Mutating a nanobody against a Campylobacter nucleotidyltransferase domain

Target, from a Campylobacter nucleotidyltransferase domain-containing protein: MATKNEILTLLKTIKQDYQNFGLSKIGLIGSYAKGTYKENSDIDIIFDVTDELDELSKSDDKCALAYLDMMCDIKNRVELKFNKSVDVVDTGGLQPLRVRELFVKDAIYA

Starting nanobody: QVQLQESGGGLVQAGGSLRLSCAASGNIFSDILAGWYRQAPGKERELVAGISSSDSTGYADSVKGRFTISRDNAKNTVYLQMNSLKPEDTAVYYCAVIMLYNDPGIFPRLYWGQGTQVTVSS

Predicted starting complex, target first:
């Protein structure tokens, strides 16, 4: 069974791989962050991006497609390593700050 | 909750055409970012076509001029029209979608299909 620390170690590598593209934070939420995960629990991954990448992913088509490819790569790498279903969510951007704060309050970042 | 189902794959002779569909169940709107990926045996996954929320498209060099991505927002469906198919196009094709919704509490989230096989014979 995958552990929180094993997942966070892979997320640190992913963060380094995409840091120059604009991946600023990546972490866990849900059952793995809370320590309540079970054998059948999904891995819930959240990430933030720089303001530059956030803007470009919505206004520049090449950047938008690279952003999609990054999210797909995160999902596929974590699923392949741990053989578990993975959700990937961008928690940055233009969301009301209060809603974002409630969503990420228990997050554990790599 | 959104689920994606790819369809339209199959066996086709070189030079032929196929149209893949990616139908979404659930609440998907025009503010999506979608792409088609493929993975051949022993190869890494490859993004072959993408479409932005403004309907701008991008293609891998290996498929430019032969493949066309499009969407029909009324049907919650993304398409890949594949023409002039080559044996090198043989792969499992996957649909990936990101919802770029601006509603409170809804963040961009990746949805990924289960794949449909495309086989191009000589």
């Amino acid at each position: 069974m995958a552990t929180k620390n094993e997942i966070l170690t892979l997320l640190k590598t992913i963060k380094q791989d995409y840091q120059n593209f604009g991946l600023s934070k990546i972490g866990l939420i849900g059952s793995y962050a809370k320590g309540t995960y079970k054998e059948n629990s999904d891995i819930d991954i959240i990430f933030d991006v720089t303001d530059e990448l956030d803007e470009l992913s919505k206004s520049d088509d090449k950047c938008a497609l690279a952003y999609l490819d990054m999210m797909c790569d995160i999902k596929n790498r974590v699923e392949l390593k741990f053989n578990k279903s993975v959700d990937v969510v961008d928690t940055g951007g233009l969301q009301p700050l209060r809603v974002r704060e409630l969503f990420v309050k228990d997050a554990i970042y790599a | 909750q959104v689920q994606l189902q790819e369809s339209g794959g199959g066996l086709v002779q070189a030079g032929g055409s196929l149209r893949l569909s990616c139908a979404a169940s659930g609440n998907i709107f025009s503010d999506i970012l979608a792409g088609w990926y493929r993975q051949a045996p022993g190869k890494e996954r490859e993004l072959v076509a993408g479409i932005s929320s403004s309907d701008s498209t991008g293609y891998a060099d290996s498929v430019k001029g032969r493949f066309t991505i499009s969407r029909d927002n009324a049907k919650n469906t993304v398409y890949l029209q594949m023409n002039s198919l080559k044996p090198e196009d043989t792969a499992v094709y996957y649909c990936a979608v990101i919802m770029l919704y601006n509603d409170p509490g809804i963040f961009p989230r990746l949805y990924w299909g289960q794949g449909t096989q495309v086989t191009v014979s000589s």

The site combined a helical face of the target, running from Asp61 to Lys75, with a strand spanning Asp87 to Asp90 and the loop beyond it. The nanobody met the helix with CDR1, CDR2, part of CDR3 and the framework residues Tyr37 and Trp112, while the end of CDR3 lay along the strand. Numbering is sequential along each chain and follows no antibody scheme. None of these nanobodies was made or assayed, and every structure and binding effect is a prediction. Each mutant was built on the best design so far, called the current lead, and all mutations are in the nanobody.

1. Ser52Tyr/Pro104Trp. In the starting design, Ser52 of CDR2 hydrogen-bonded to the target's Asp61, and Pro104 of CDR3 rested against the target's Pro96. The mutant's affinity was estimated to be far lower than that of the current lead. No reliable complex emerged, so there were no new contacts to inspect. Both mutations put a large aromatic ring in place of a compact residue, and either could have crowded the interface.

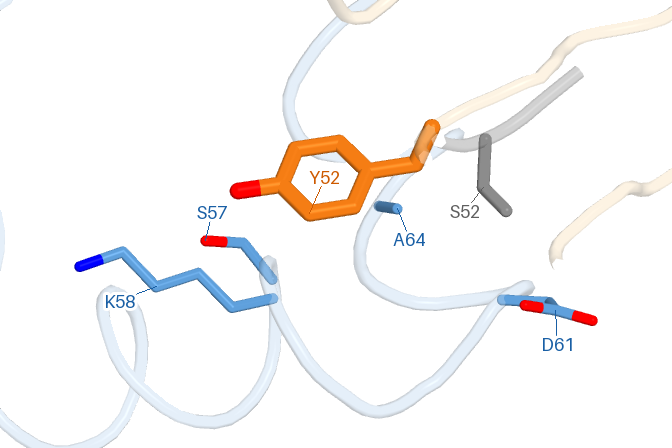
Ser52Tyr beside target residues Ser57, Lys58, Asp61 and Ala64, with the old side chain in gray, the new one in orange and the target's residues in blue. The close-ups each come from a single predicted structure, whose polar contacts are dashed; the text counts only contacts that most of the models share.

2. Leu33Ile/Arg109Phe. Leu33 of CDR1 lay against Ala64 and Leu68 on the target helix, while Arg109 of CDR3 formed a salt bridge with the target's Asp87 and leaned on its Val89. With the current lead as the baseline, the pair sharply lowered predicted affinity. The nanobody could not be placed with confidence. Phenylalanine cannot replace a salt bridge, and isoleucine branches closer to the backbone than leucine, but the two effects could not be separated.

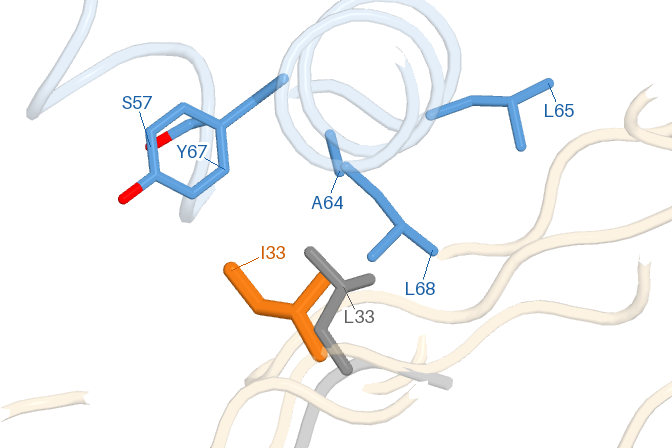
Leu33Ile with target residues Ser57, Ala64, Leu65, Tyr67 and Leu68.

3. Gly105Val/Pro108His. Both positions are in CDR3. Gly105 only grazed the target's Gln95 and Val99, whereas Pro108 sat against the target's Asp90 and shared a main-chain hydrogen bond with it. Carrying these mutations, the nanobody was predicted to bind worse than the current lead. Val105 reached the target's Leu94, Val99 and Phe103. His108 kept the hydrogen bond but not the packing, and the nanobody's Phe107 came away from the target's Thr91 and Arg100. The loop may have settled less snugly overall, though neither mutation could be singled out.

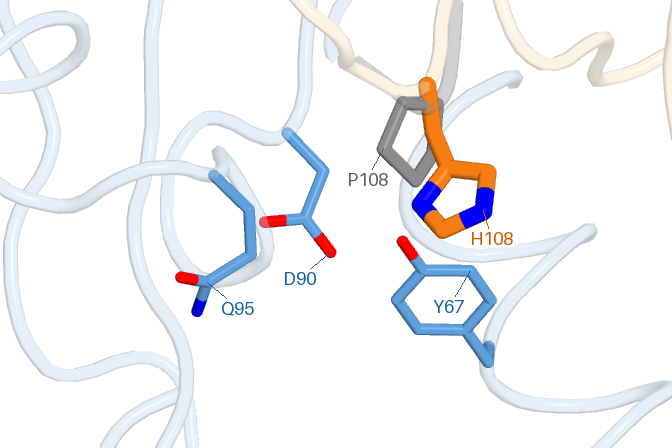
Pro108His with target residues Tyr67, Asp90 and Gln95.

4. Leu110Ile. Leu110 of CDR3 tied the two parts of the site together, its side chain nestling against Met71, Cys72 and Lys75 of the target helix and its backbone hydrogen-bonding to that of Val88 in the target strand. The mutant's estimated affinity was far below that of the current lead. The model gave no dependable binding geometry. Since the two residues are isomers, the likely issue was shape rather than size or hydrophobicity.

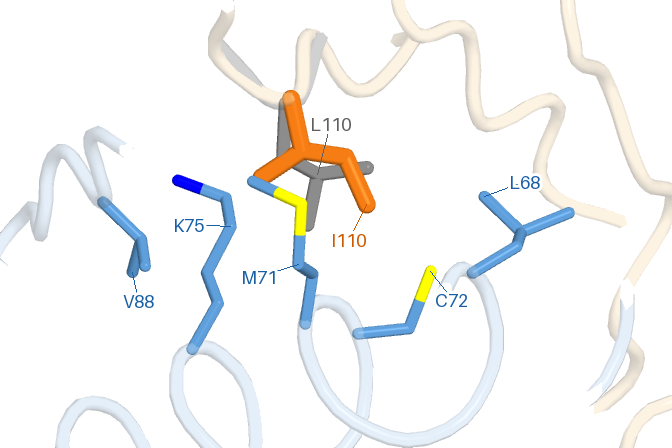
Leu110Ile with target residues Leu68, Met71, Cys72, Lys75 and Val88.

5. Pro108Lys. This mutation replaced the CDR3 proline that lay against the target's Asp90 and bonded to its backbone. Relative to the current lead, it raised predicted affinity. Lys108 preserved the main-chain bond and reached the target's Asp54 to form a salt bridge. That ion pair presumably outweighed both the nearby positive charge of the target's Lys58 and the loss of contact between the nanobody's Phe107 and the target's Arg100. The mutant became the current lead.

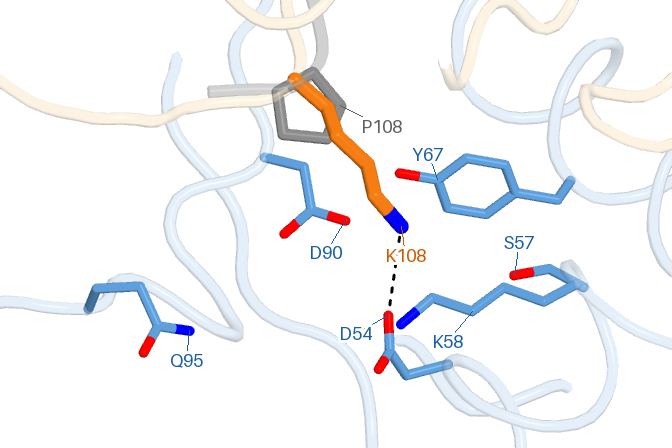
Pro108Lys with target residues Asp54, Ser57, Lys58, Tyr67, Asp90 and Gln95.

6. Leu110Val. In the new lead, Leu110 still touched the target's Met71, Cys72 and Lys75 and paired with the backbone of its Val88. With valine there, the nanobody was expected to bind far worse than the current lead. No convincing complex was found. Valine is shorter than leucine and branches at the beta carbon, so it probably could not fill the same space while the backbone stayed paired with the strand.

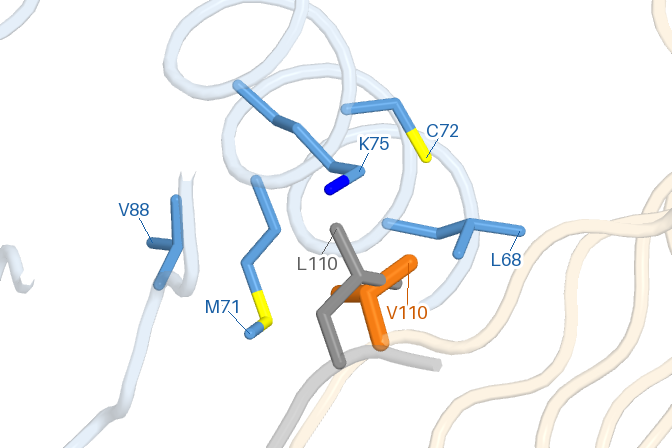
Leu110Val with target residues Leu68, Met71, Cys72, Lys75 and Val88.

7. Ile98Val/Lys108His. Ile98 of CDR3 covered the target's Tyr67, Leu68 and Met71, and Lys108 held the salt bridge to the target's Asp54. This mutant's affinity was computed to be lower than that of the current lead. Val98 retained Leu68 and Met71 but fell short of Tyr67. His108 hydrogen-bonded to that tyrosine and lay against the target's Asp90, keeping the main-chain bond, and the nanobody's Ser52 drew closer to the target's Asp61. The salt bridge was gone, however, which was a plausible cost of using a shorter, mostly neutral side chain, though it was not tested alone.

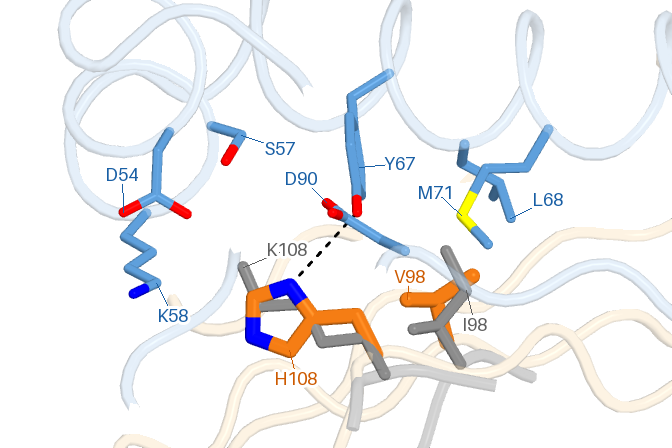
Lys108His and Ile98Val with target residues Asp54, Ser57, Lys58, Tyr67, Leu68, Met71 and Asp90.

8. Leu110Phe. An aromatic ring replaced the leucine lodged between the target's Val88 and the helical patch of Met71, Cys72 and Lys75. Taking the current lead as the baseline, the mutation greatly lowered modelled affinity. The position of the nanobody remained uncertain. Together with the isoleucine and valine results, this suggested a recess closely matched to leucine.

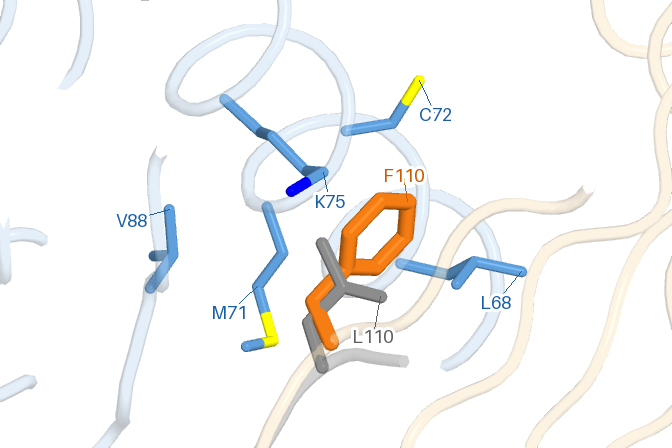
Leu110Phe with target residues Leu68, Met71, Cys72, Lys75 and Val88.

9. Ser56Gly/Thr57Ser. In CDR2, Ser56 touched and hydrogen-bonded to the target's Asp61, while Thr57 had no consistent partner. Carrying both mutations, the nanobody was predicted to bind better than the current lead. Gly56 only brushed Asp61, and the nanobody's Ser57 made marginal contact with the target's Leu65. The contacts did not explain the gain, since a hydrogen bond had been given up, although smaller residues may have let CDR2 sit more comfortably. Both mutations were carried forward.

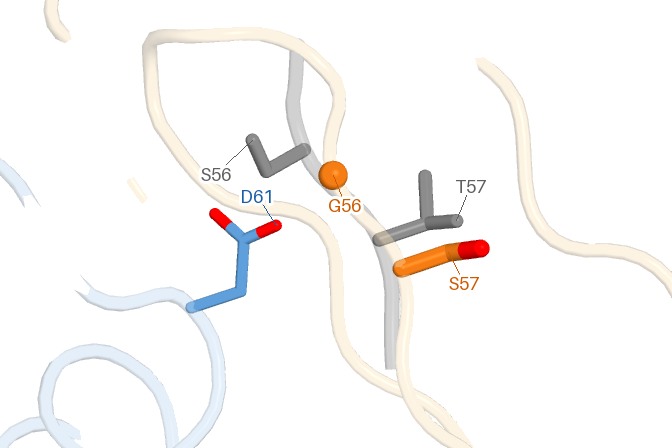
Ser56Gly and Thr57Ser with the target's Asp61.

10. Ser54Asp/Phe107Trp. In this lead, Ser54 of CDR2 hydrogen-bonded to the target's Asp61, and Phe107 of CDR3 sat among the target's Val89, Thr91, Leu94 and Phe103. The mutant's affinity was estimated to be lower than that of the current lead. The nanobody's new Asp54 made no lasting contact, and Trp107 kept the hydrophobic partners but lost Thr91. A carboxylate would be expected to avoid Asp61, and the larger ring may have fitted less well, so either could have contributed.

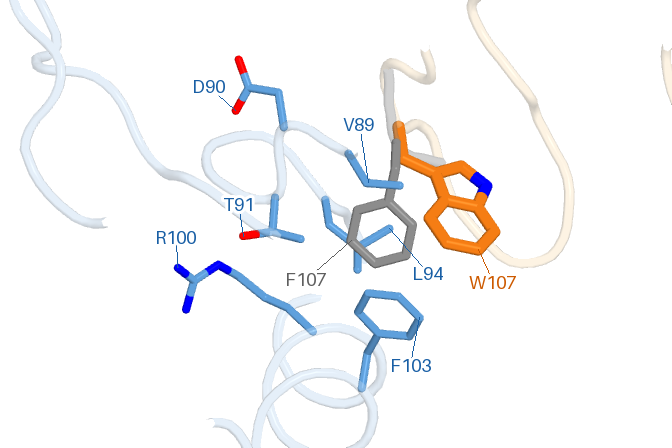
Phe107Trp with target residues Val89, Asp90, Thr91, Leu94, Arg100 and Phe103.

11. Arg109Leu. Arg109 lay along the target strand, its side chain against Val89 and its charge paired with Asp87. Compared with the current lead, the mutation cut predicted affinity steeply. Leu109 still touched Val89, but the salt bridge disappeared, as did the main-chain bond between the neighboring Leu110 and the target's Val88. The arginine therefore seemed to help hold CDR3 against the strand, a job that hydrophobic contact alone could not do.

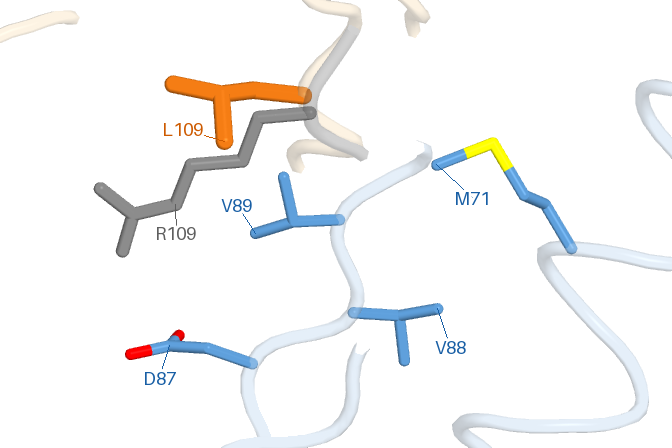
Arg109Leu with target residues Met71, Asp87, Val88 and Val89.

12. Gly56Ile/Leu110Phe. Gly56 was in glancing contact with the target's Asp61, and Leu110 linked the target's Met71, Cys72 and Lys75 to the backbone of its Val88. With this pair, the nanobody was modelled as binding far worse than the current lead. Ile56 pressed against Asp61, and Phe110 added the target's Leu68 to its helical contacts but lost the bond to Val88. The ring may have pushed the backbone off the strand. That would fit the earlier result for Phe110 alone, though Ile56 could have added to the penalty.

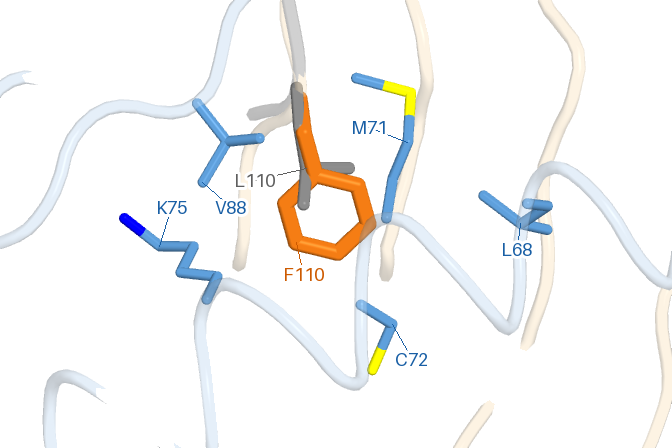
Leu110Phe with target residues Leu68, Met71, Cys72, Lys75 and Val88.

13. Ile98Lys. Ile98 faced the largely nonpolar patch formed by the target's Tyr67, Leu68 and Met71. The mutant's computed affinity was much lower than that of the current lead. Lys98 kept Tyr67 and Met71, left Leu68 and formed a salt bridge with the target's Asp90. The nanobody's Lys108 shifted from Tyr67 toward Asp90, its Arg45 paired with the target's Glu79, and its Asn102 touched the target's Leu94. These additions apparently could not pay for bringing a charge into a hydrophobic part of the interface.

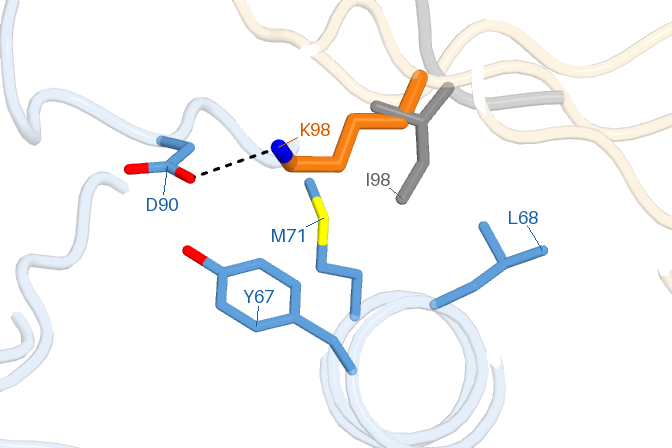
Ile98Lys with target residues Tyr67, Leu68, Met71 and Asp90.

14. Gly58Lys/Ile98Val. Gly58 of CDR2 just skimmed the target's Leu65, and Ile98 rested on the target's Tyr67, Leu68 and Met71. Against the baseline of the current lead, the pair raised predicted affinity. The nanobody's Lys58 lay against Leu65, probably through its aliphatic stem. Val98 held Leu68 and Met71, while the nanobody's Leu33 picked up the Tyr67 contact it gave up. Framework Arg45 gained a salt bridge to the target's Glu79, although Lys108 was again near the target's Lys58. Fuller coverage of the helix may explain the gain, but neither mutation was tested alone. This mutant became the current lead.

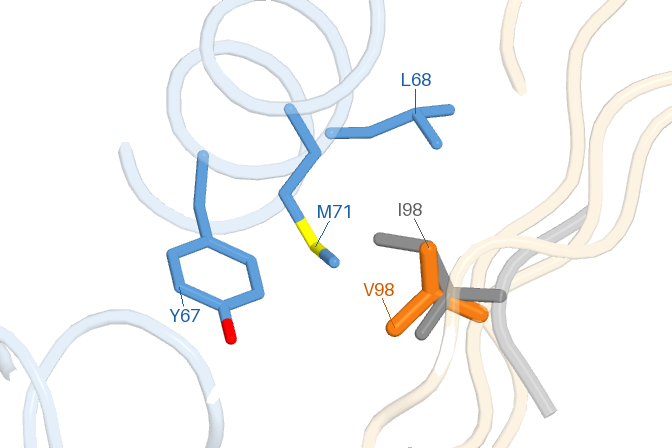
Ile98Val with target residues Tyr67, Leu68 and Met71.

15. Leu33Phe. Leu33 now spanned Ala64, Tyr67 and Leu68 of the target helix. Carrying phenylalanine there, the nanobody was expected to bind far worse than the current lead. Phe33 touched only Ala64, and CDR3 rearranged. Its Gly105 lost a main-chain bond to the target's Gln95, its Phe107 traded the target's Leu94 for Gln95, and its Pro104 met the target's Phe103. The ring was probably too bulky to settle where leucine had.

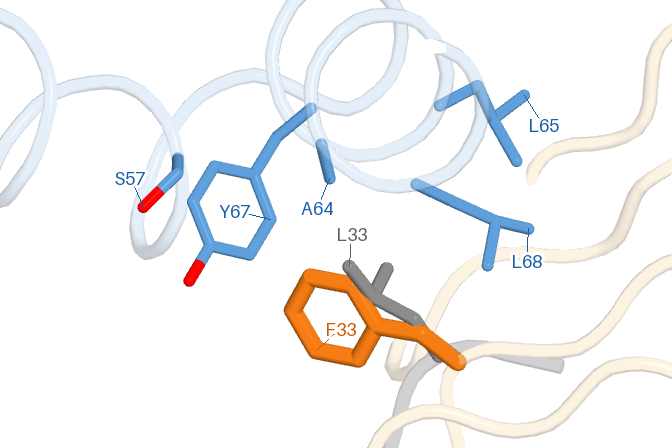
Leu33Phe with target residues Ser57, Ala64, Leu65, Tyr67 and Leu68.

16. Gly105Val. In the current lead, Gly105 of CDR3 made a main-chain hydrogen bond with the target's Gln95. The mutant's affinity was estimated to be close to that of the lead. Val105 had no persistent contact with the target, which suggested that the bond contributed little. It also hinted that His108 had been the costlier mutation in the third mutant, though the background differed. The lead kept its glycine.

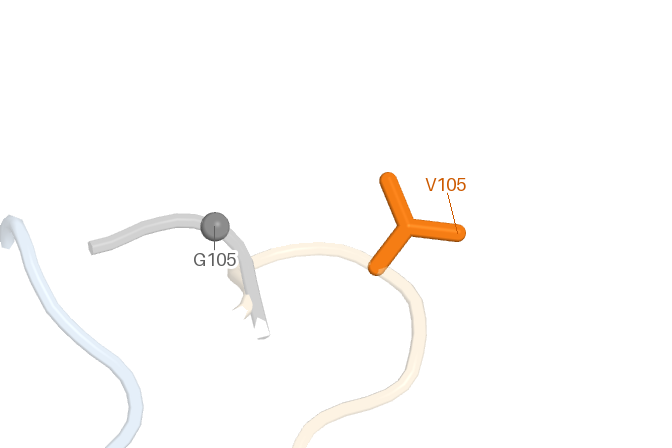
Gly105Val, with the old nanobody laid onto the new pose and no target residue near enough to be drawn.

17. Ile32Phe/Gly105Val. Ile32 of CDR1 had no regular partner on the target, and Gly105 bonded to the backbone of the target's Gln95. With the current lead as the baseline, the pair left predicted affinity about the same. Phe32 likewise stayed clear of the target, and Val105 only grazed Gln95. Both positions appeared to be peripheral, and neither mutation was kept.

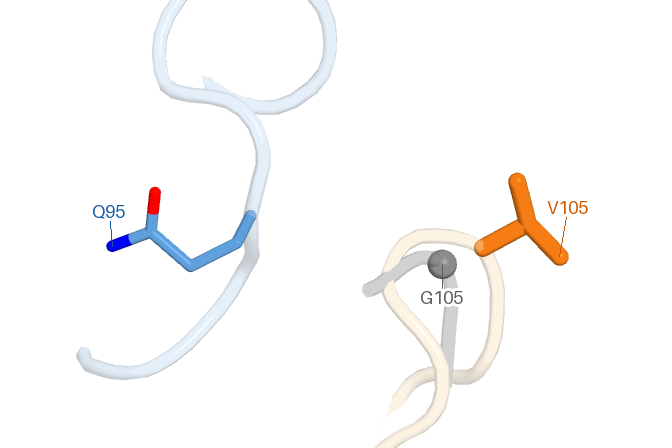
Gly105Val with the target's Gln95.

The best design overall was the fourteenth mutant, which differed from the start by Ser56Gly/Thr57Ser/Gly58Lys/Ile98Val/Pro108Lys. Its interface was modelled with confidence, and it was predicted to bind far better than the starting nanobody.

Final nanobody: QVQLQESGGGLVQAGGSLRLSCAASGNIFSDILAGWYRQAPGKERELVAGISSSDGSKYADSVKGRFTISRDNAKNTVYLQMNSLKPEDTAVYYCAVVMLYNDPGIFKRLYWGQGTQVTVSS

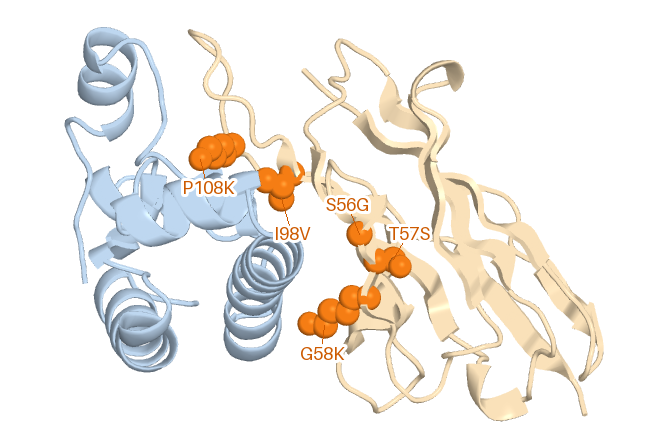
The whole final complex, with the target in pale blue, the nanobody in pale orange and the side chains that differ from the start as orange spheres.

For this target, the predictions favor a CDR3 that pairs its backbone with the target's Val88 and Asp90 while its side chains engage both strand and helix. On the nanobody, that means leucine at 110 against the target's Met71, Cys72 and Lys75, arginine at 109 for the target's Asp87, and lysine at 108 for the target's Asp54. Phe107 suits the target's Val89, Leu94 and Phe103.

Along the target helix, the predictions favor modest aliphatic side chains, with the nanobody's Leu33 and a valine or isoleucine at 98 covering Tyr67, Leu68 and Met71. The preferred CDR2 has serines at 52 and 54 facing the target's Asp61, small residues at 56 and 57, and lysine at 58 over the target's Leu65, although these were only varied in pairs. The framework residues Tyr37, Arg45 and Trp112 were never varied, but completed the modelled interface around the target's Asp69, Cys72, Lys75, Asn76 and Glu79.

The predictions argue against isoleucine, valine or phenylalanine at nanobody position 110, a bulky ring at 33, a positive charge at 98 and loss of the charge at 109, while positions 32 and 105 seem to have some latitude. New contacts are unlikely to help if they come at the expense of the strand pairing or the close fit on the helix.